The target was a bacterial protein annotated as containing a D-isomer specific 2-hydroxyacid dehydrogenase catalytic domain, and the sequence used may represent only one domain of it.

Target sequence: MARYKVIVSDYDYADLEIEREILQRIGAELIPTQCKTEEEVIRVAEDADAILNQYAPISREVIASLKGCKAIGRYGIGVDTIDVKAATERGIAVVNVPSYCKDEVSDHTLIR

The site was largely hydrophobic. It comprised a helix face running from Glu19 to Ile26, strand residues including Ala50, Leu52, Ala71 and Ala93 to Val97, and loop residues such as Tyr4, Lys70 and Tyr100. The binder was a nanobody of 112 residues, numbered sequentially rather than by an antibody scheme.

Starting nanobody: EVQLVESGGGLVQAGGSLRLSCVASGITYDLIFMAWYRQPPGNERDWVATIFFGGTNYADSVKGRFTVSRDNAKNTLYLQMNSLEPEDTATYYCWDFISQIWGQGTLVTVSS

All structures and binding effects described here were predicted by computation, and none is an experimental observation. Each step mutated the nanobody and compared the variant with the parent, meaning the best design up to that point.

The first step, G54Y, replaced a CDR2 glycine that lay only loosely against target Pro98 and Tyr100. The variant ranked worse. The tyrosine packed on both residues, but binder Phe53 lost its backbone hydrogen bond to target Tyr100, suggesting that the ring was accommodated at the expense of the loop's geometry.

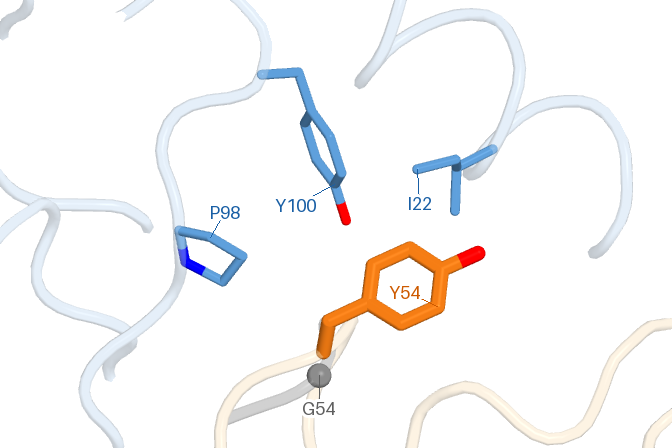
G54Y near target Ile22, Pro98 and Tyr100, with the old side chain in gray, the new one in orange and target residues in blue. Here and below, any dashes link polar atoms that lie close in one sampled model; only those that persist from model to model count as bonds in the text.

G55D altered the adjacent glycine, which grazed the target from Val95 to Pro98. The predicted effect was strongly negative, and no reliable binding mode emerged. There may have been no room for a charged side chain, or the loop may have needed a backbone conformation that favors glycine.

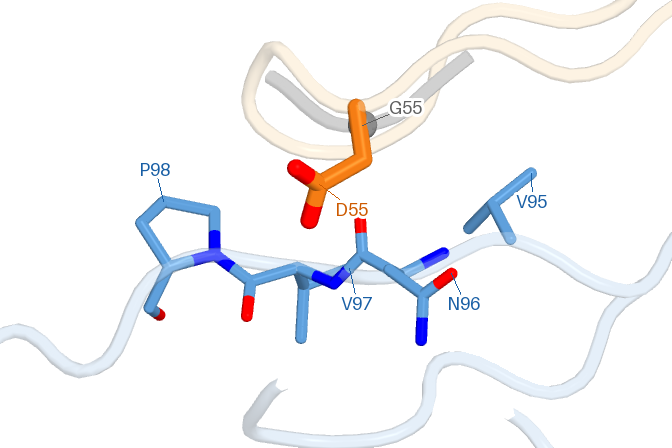
G55D overlaid on the parent's pose, beside target Val95, Asn96, Val97 and Pro98.

In CDR3, I98M exchanged an isoleucine that rested on target Tyr4 and Ile26. The modelled interaction became weaker. Methionine stayed on Tyr4 and formed a backbone hydrogen bond with it, but lost Ile26. A flexible, unbranched chain probably fitted the helix less well than a β-branched one.

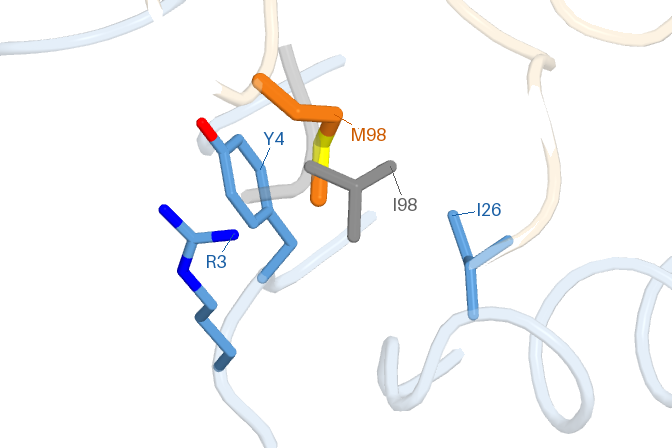
I98M with target Arg3, Tyr4 and Ile26.

Binder Asn57, in CDR2, hydrogen-bonded to the backbone of target Val94 and packed on Val94 and Val95. With N57E the ranking was essentially unchanged, and the parent was retained. Glutamate preserved the packing without the hydrogen bond, which implied that this bond contributed little.

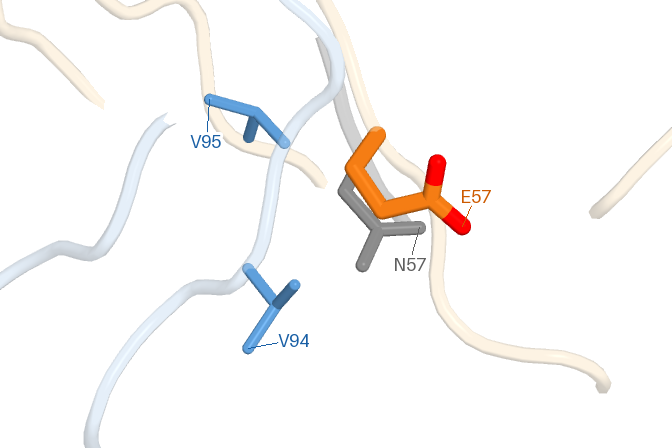
N57E beside target Val94 and Val95.

The next step combined F52Y and F97W. Binder Phe52, in CDR2, lay on target Ala50, Leu52, Ala71, Gly73 and Val95, while Phe97, in CDR3, leaned on target Lys70. The pair was predicted to bind much worse and could not be placed with confidence. Burying a hydroxyl among the nonpolar neighbors of position 52 was a plausible cause, although the bulkier tryptophan could also have been responsible.

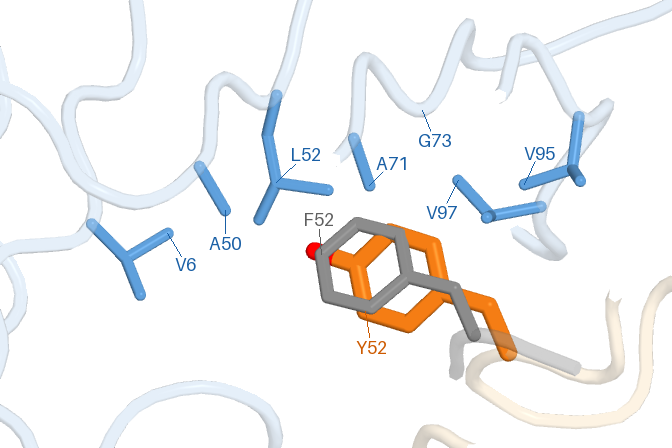
F52Y among target Val6, Ala50, Leu52, Ala71, Gly73, Val95 and Val97.

G55I returned to the glycine that skimmed target Val95 to Pro98, this time with a hydrophobic residue. It was far inferior by the score and gave no dependable model of the complex. Since aspartate and isoleucine fared alike, limited space or backbone strain was a likelier explanation than charge.

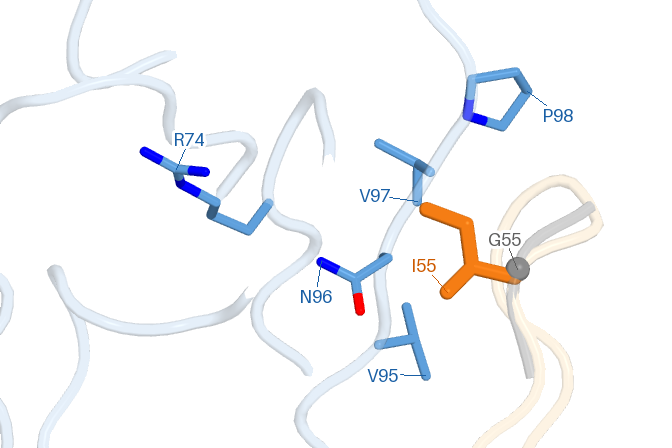
G55I superimposed on the parent's pose, with target Arg74 and Val95 to Pro98.

N57V removed the amide from the asparagine that contacted target Val94 and Val95. The predicted effect was roughly neutral, so the parent stood. Valine packed only on Val95, and binder Phe53 lost both its contact with target Ile22 and its backbone hydrogen bond to Tyr100. Why these losses carried no evident cost was unclear, but position 57 appeared tolerant of modestly sized residues.

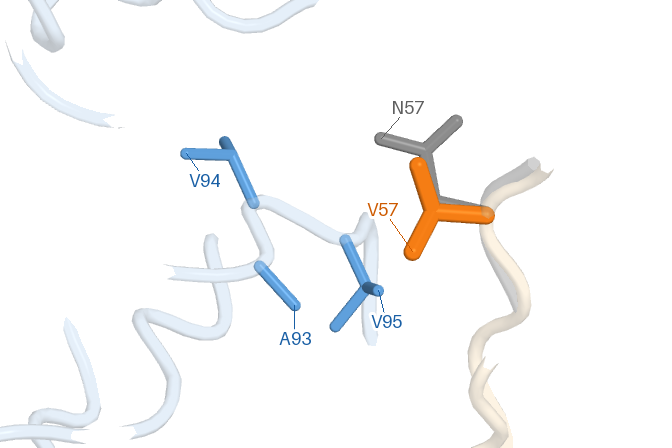
N57V with target Ala93, Val94 and Val95.

F53M and T56V were introduced together in CDR2. Binder Phe53 packed on target Glu19, Ile22, Leu23, Leu52, Val97 and Tyr100, with its backbone bonded to Tyr100, whereas Thr56 only brushed Val95 and Asn96. This variant ranked better and became the parent. Methionine kept all these interactions except the packing on Tyr100, Val56 remained peripheral, and binder Thr50 gained contact with target Val95. A pliable side chain may have fitted between helix and sheet more comfortably than a ring, but neither mutation was tested alone.

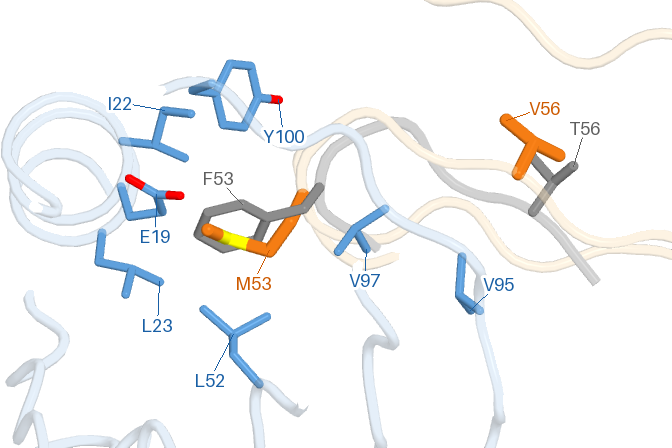
F53M and T56V with target Glu19, Ile22, Leu23, Leu52, Val95, Val97 and Tyr100.

V56N was then paired with I98V, changing the valine that skirted target Val95 and Asn96 and the isoleucine on target Tyr4 and Ile26. The predicted effect was negative. Asn56 made little contact, while Val98 held on to Ile26 and traded packing on Tyr4 for a backbone hydrogen bond. Binder Phe97 took up contact with Tyr4 as Phe33 lost it, and Met53 lost target Val97. These shifts may have loosened the fit, though they could not be assigned to either mutation.

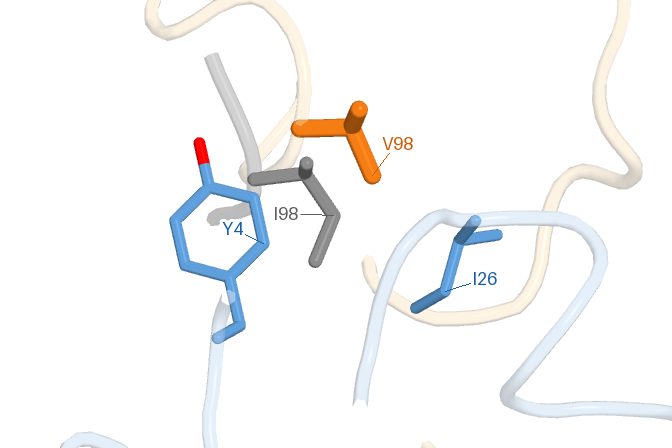
I98V beside target Tyr4 and Ile26.

M53Y replaced the methionine that reached target Glu19, Ile22, Leu23, Leu52 and Val97. The modelled interaction weakened sharply. Tyrosine packed on Tyr100 but lost Leu23, Leu52 and the backbone hydrogen bond. Elsewhere, target Tyr4 lost binder Phe33 and gained a backbone hydrogen bond from Ile98. Because phenylalanine had been accommodated here, the hydroxyl probably kept the ring out of the deeper, nonpolar part of the pocket.

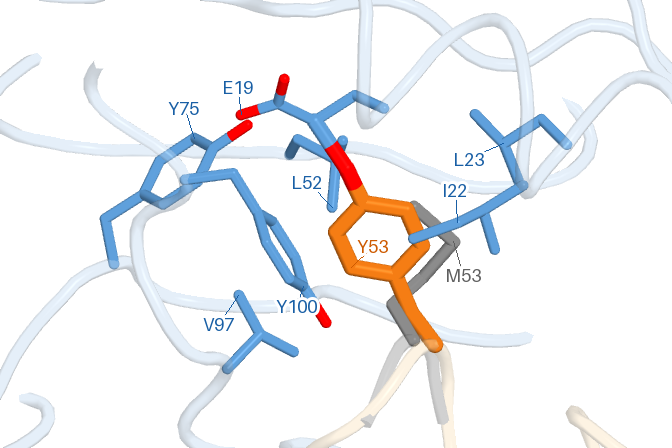
M53Y with target Glu19, Ile22, Leu23, Leu52, Tyr75, Val97 and Tyr100.

In CDR1, I32A shortened a side chain that packed on target Ile22 and Ile26. The variant was predicted to bind better and was carried forward. Alanine scarcely reached either residue, but binder Phe33 gained target Ala50, Phe52 gained Ile72, and Asn57 moved from Val95 to Val94. The contacts of binder Thr50 with Val95 and of Met53 with Val97 lapsed. Removing bulk against the helix may have let the two phenylalanines settle further onto the sheet.

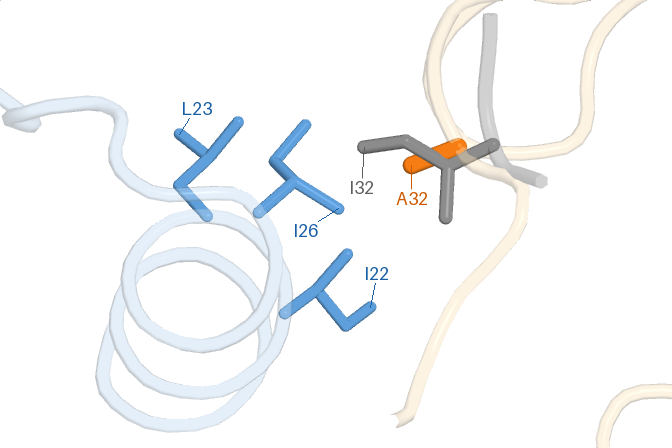
I32A facing target Ile22, Leu23 and Ile26.

F33Y added a hydroxyl to the neighboring ring, which now lay on target Ala50, Lys70 and Ala71. It proved inferior by the score. Tyrosine hydrogen-bonded to the backbone of target Asp49, and binder Ile98 formed a backbone hydrogen bond to Tyr4, but the packing on Lys70 disappeared. The new bonds apparently did not repay that loss and the cost of desolvating the hydroxyl.

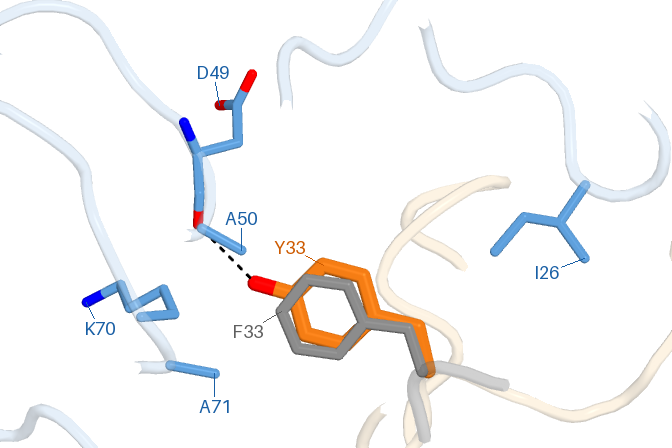
F33Y with target Ile26, Asp49, Ala50, Lys70 and Ala71.

Another step joined D30L with F97G. Binder Asp30, in CDR1, touched target Ile22 and Arg25 and formed a salt bridge with the arginine, while Phe97 packed on target Lys70 and made a backbone hydrogen bond to Tyr4. The combination ranked worse. Leu30 kept the packing but had a hydrogen bond between backbones in place of the salt bridge, and Gly97 retained only the bond to Tyr4. Among other shifts, binder Phe33 lost target Ala50. Removal of the charge, the ring or both could have accounted for the decline.

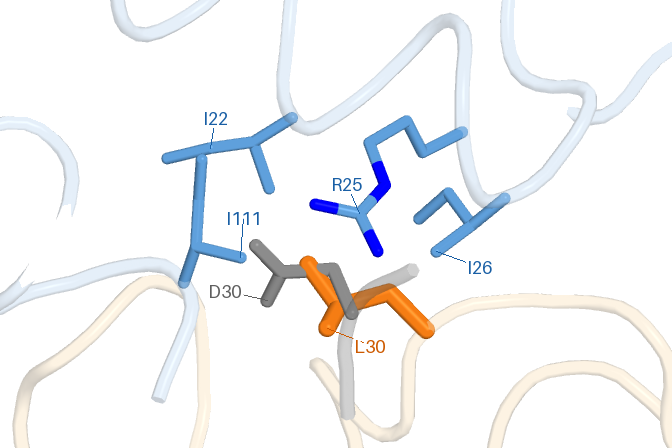
D30L with target Ile22, Arg25, Ile26 and Ile111.

I98V was next made alone, trimming the isoleucine on target Tyr4 and Ile26. The modelled interaction grew stronger, and this variant became the parent. Valine kept both contacts and added Gly27. Binder Phe97 exchanged its backbone hydrogen bond to Tyr4 for packing, and Asn57 reached target Ala93. The shorter branched residue seemed to nestle closer to the end of the helix. Its earlier showing may have reflected the accompanying V56N or the presence of Ile32 in that parent.

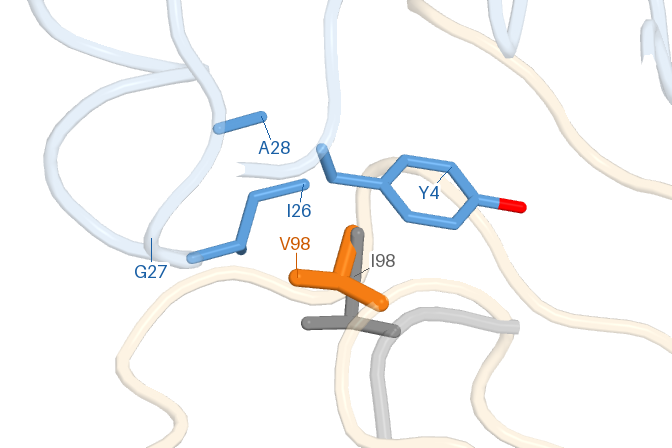
I98V with target Tyr4, Ile26, Gly27 and Ala28.

M53A truncated the methionine that spanned target Glu19, Ile22, Leu23, Leu52 and Val97. The variant ranked far worse, with no trustworthy placement on the target. Alanine presumably left the pocket empty, which pointed to this side chain as a principal anchor.

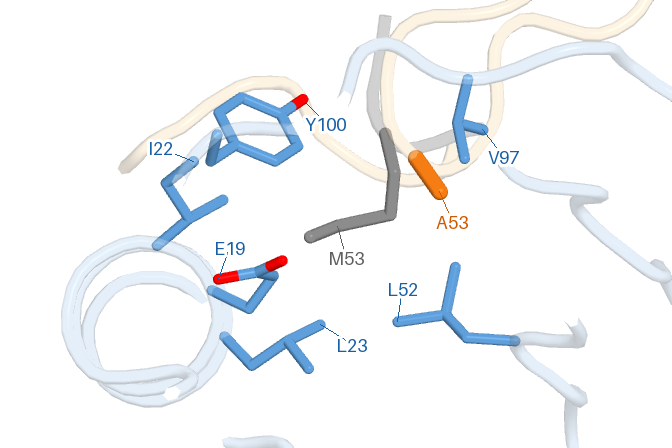
M53A laid over the parent's pose, with target Glu19, Ile22, Leu23, Leu52, Val97 and Tyr100.

N57W enlarged the asparagine that now packed on target Ala93 and Val94. Predicted binding was much worse, and the orientation of the nanobody became uncertain. A position that had accepted glutamate and valine probably lacked space for an indole against the strand.

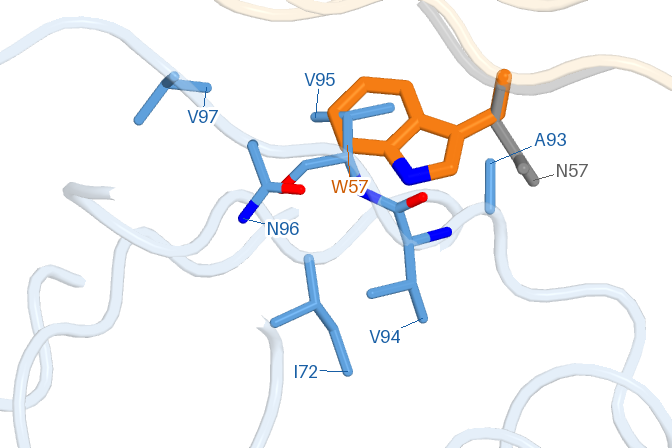
N57W placed in the parent's pose, with target Ile72 and Ala93 to Val97.

V56W changed a residue that made only glancing contact with target Val95. The predicted effect was markedly negative. Tryptophan itself hardly engaged Val95 or Asn96. Binder Tyr29 gained target Ile26, Asn57 regained its hydrogen bond to Val94 but lost Ala93, and Phe97 lost Tyr4. These modest changes did not explain so large a drop.

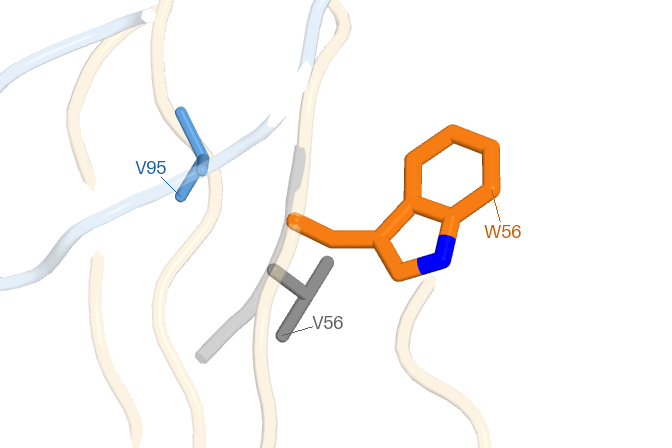
V56W near target Val95.

The best design overall carried I32A, F53M, T56V and I98V. It ranked far better than the starting nanobody, and its interface was predicted with confidence.

Final nanobody: EVQLVESGGGLVQAGGSLRLSCVASGITYDLAFMAWYRQPPGNERDWVATIFMGGVNYADSVKGRFTVSRDNAKNTLYLQMNSLEPEDTATYYCWDFVSQIWGQGTLVTVSS

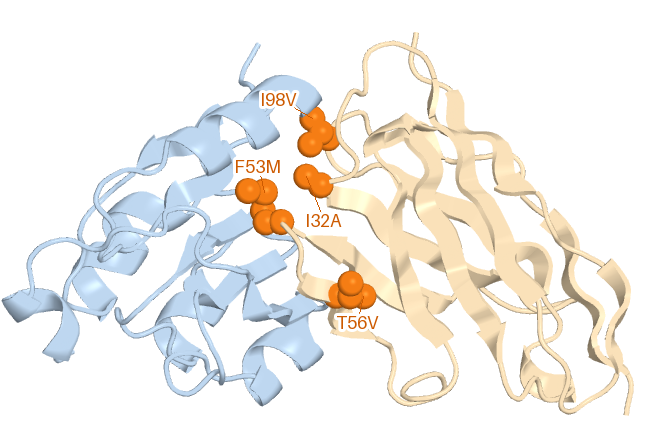
The final complex, with the target in pale blue, the nanobody in pale orange and the side chains that differ from the start as orange spheres.

Taken together, the predictions favored a hydrophobic interface centered on CDR2. Binder position 53 needed a substantial nonpolar side chain, with methionine in the best design, to fill the pocket lined by target Ile22, Leu23, Leu52 and Val97 while its backbone bonded to Tyr100. Phenylalanines at binder positions 33 and 52 covered the sheet around target Ala50 and Ala71. Against the helix, smaller residues were preferred: alanine at binder position 32 and a branched valine at 98. At the rim, binder Asp30 paired with target Arg25, and Phe97 lay on target Tyr4 and Lys70, although the individual contributions of Asp30, Phe52 and Phe97 were not isolated.

The predictions also favored leaving glycine at binder positions 54 and 55 and keeping modestly sized residues at 56 and 57. The changes to avoid were tryptophan at 56 or 57, tyrosine at 33, 53 or 54 and possibly 52, methionine at 98, and alanine at 53. Throughout, close nonpolar fit appeared to count for more than added bulk or extra hydrogen bonds.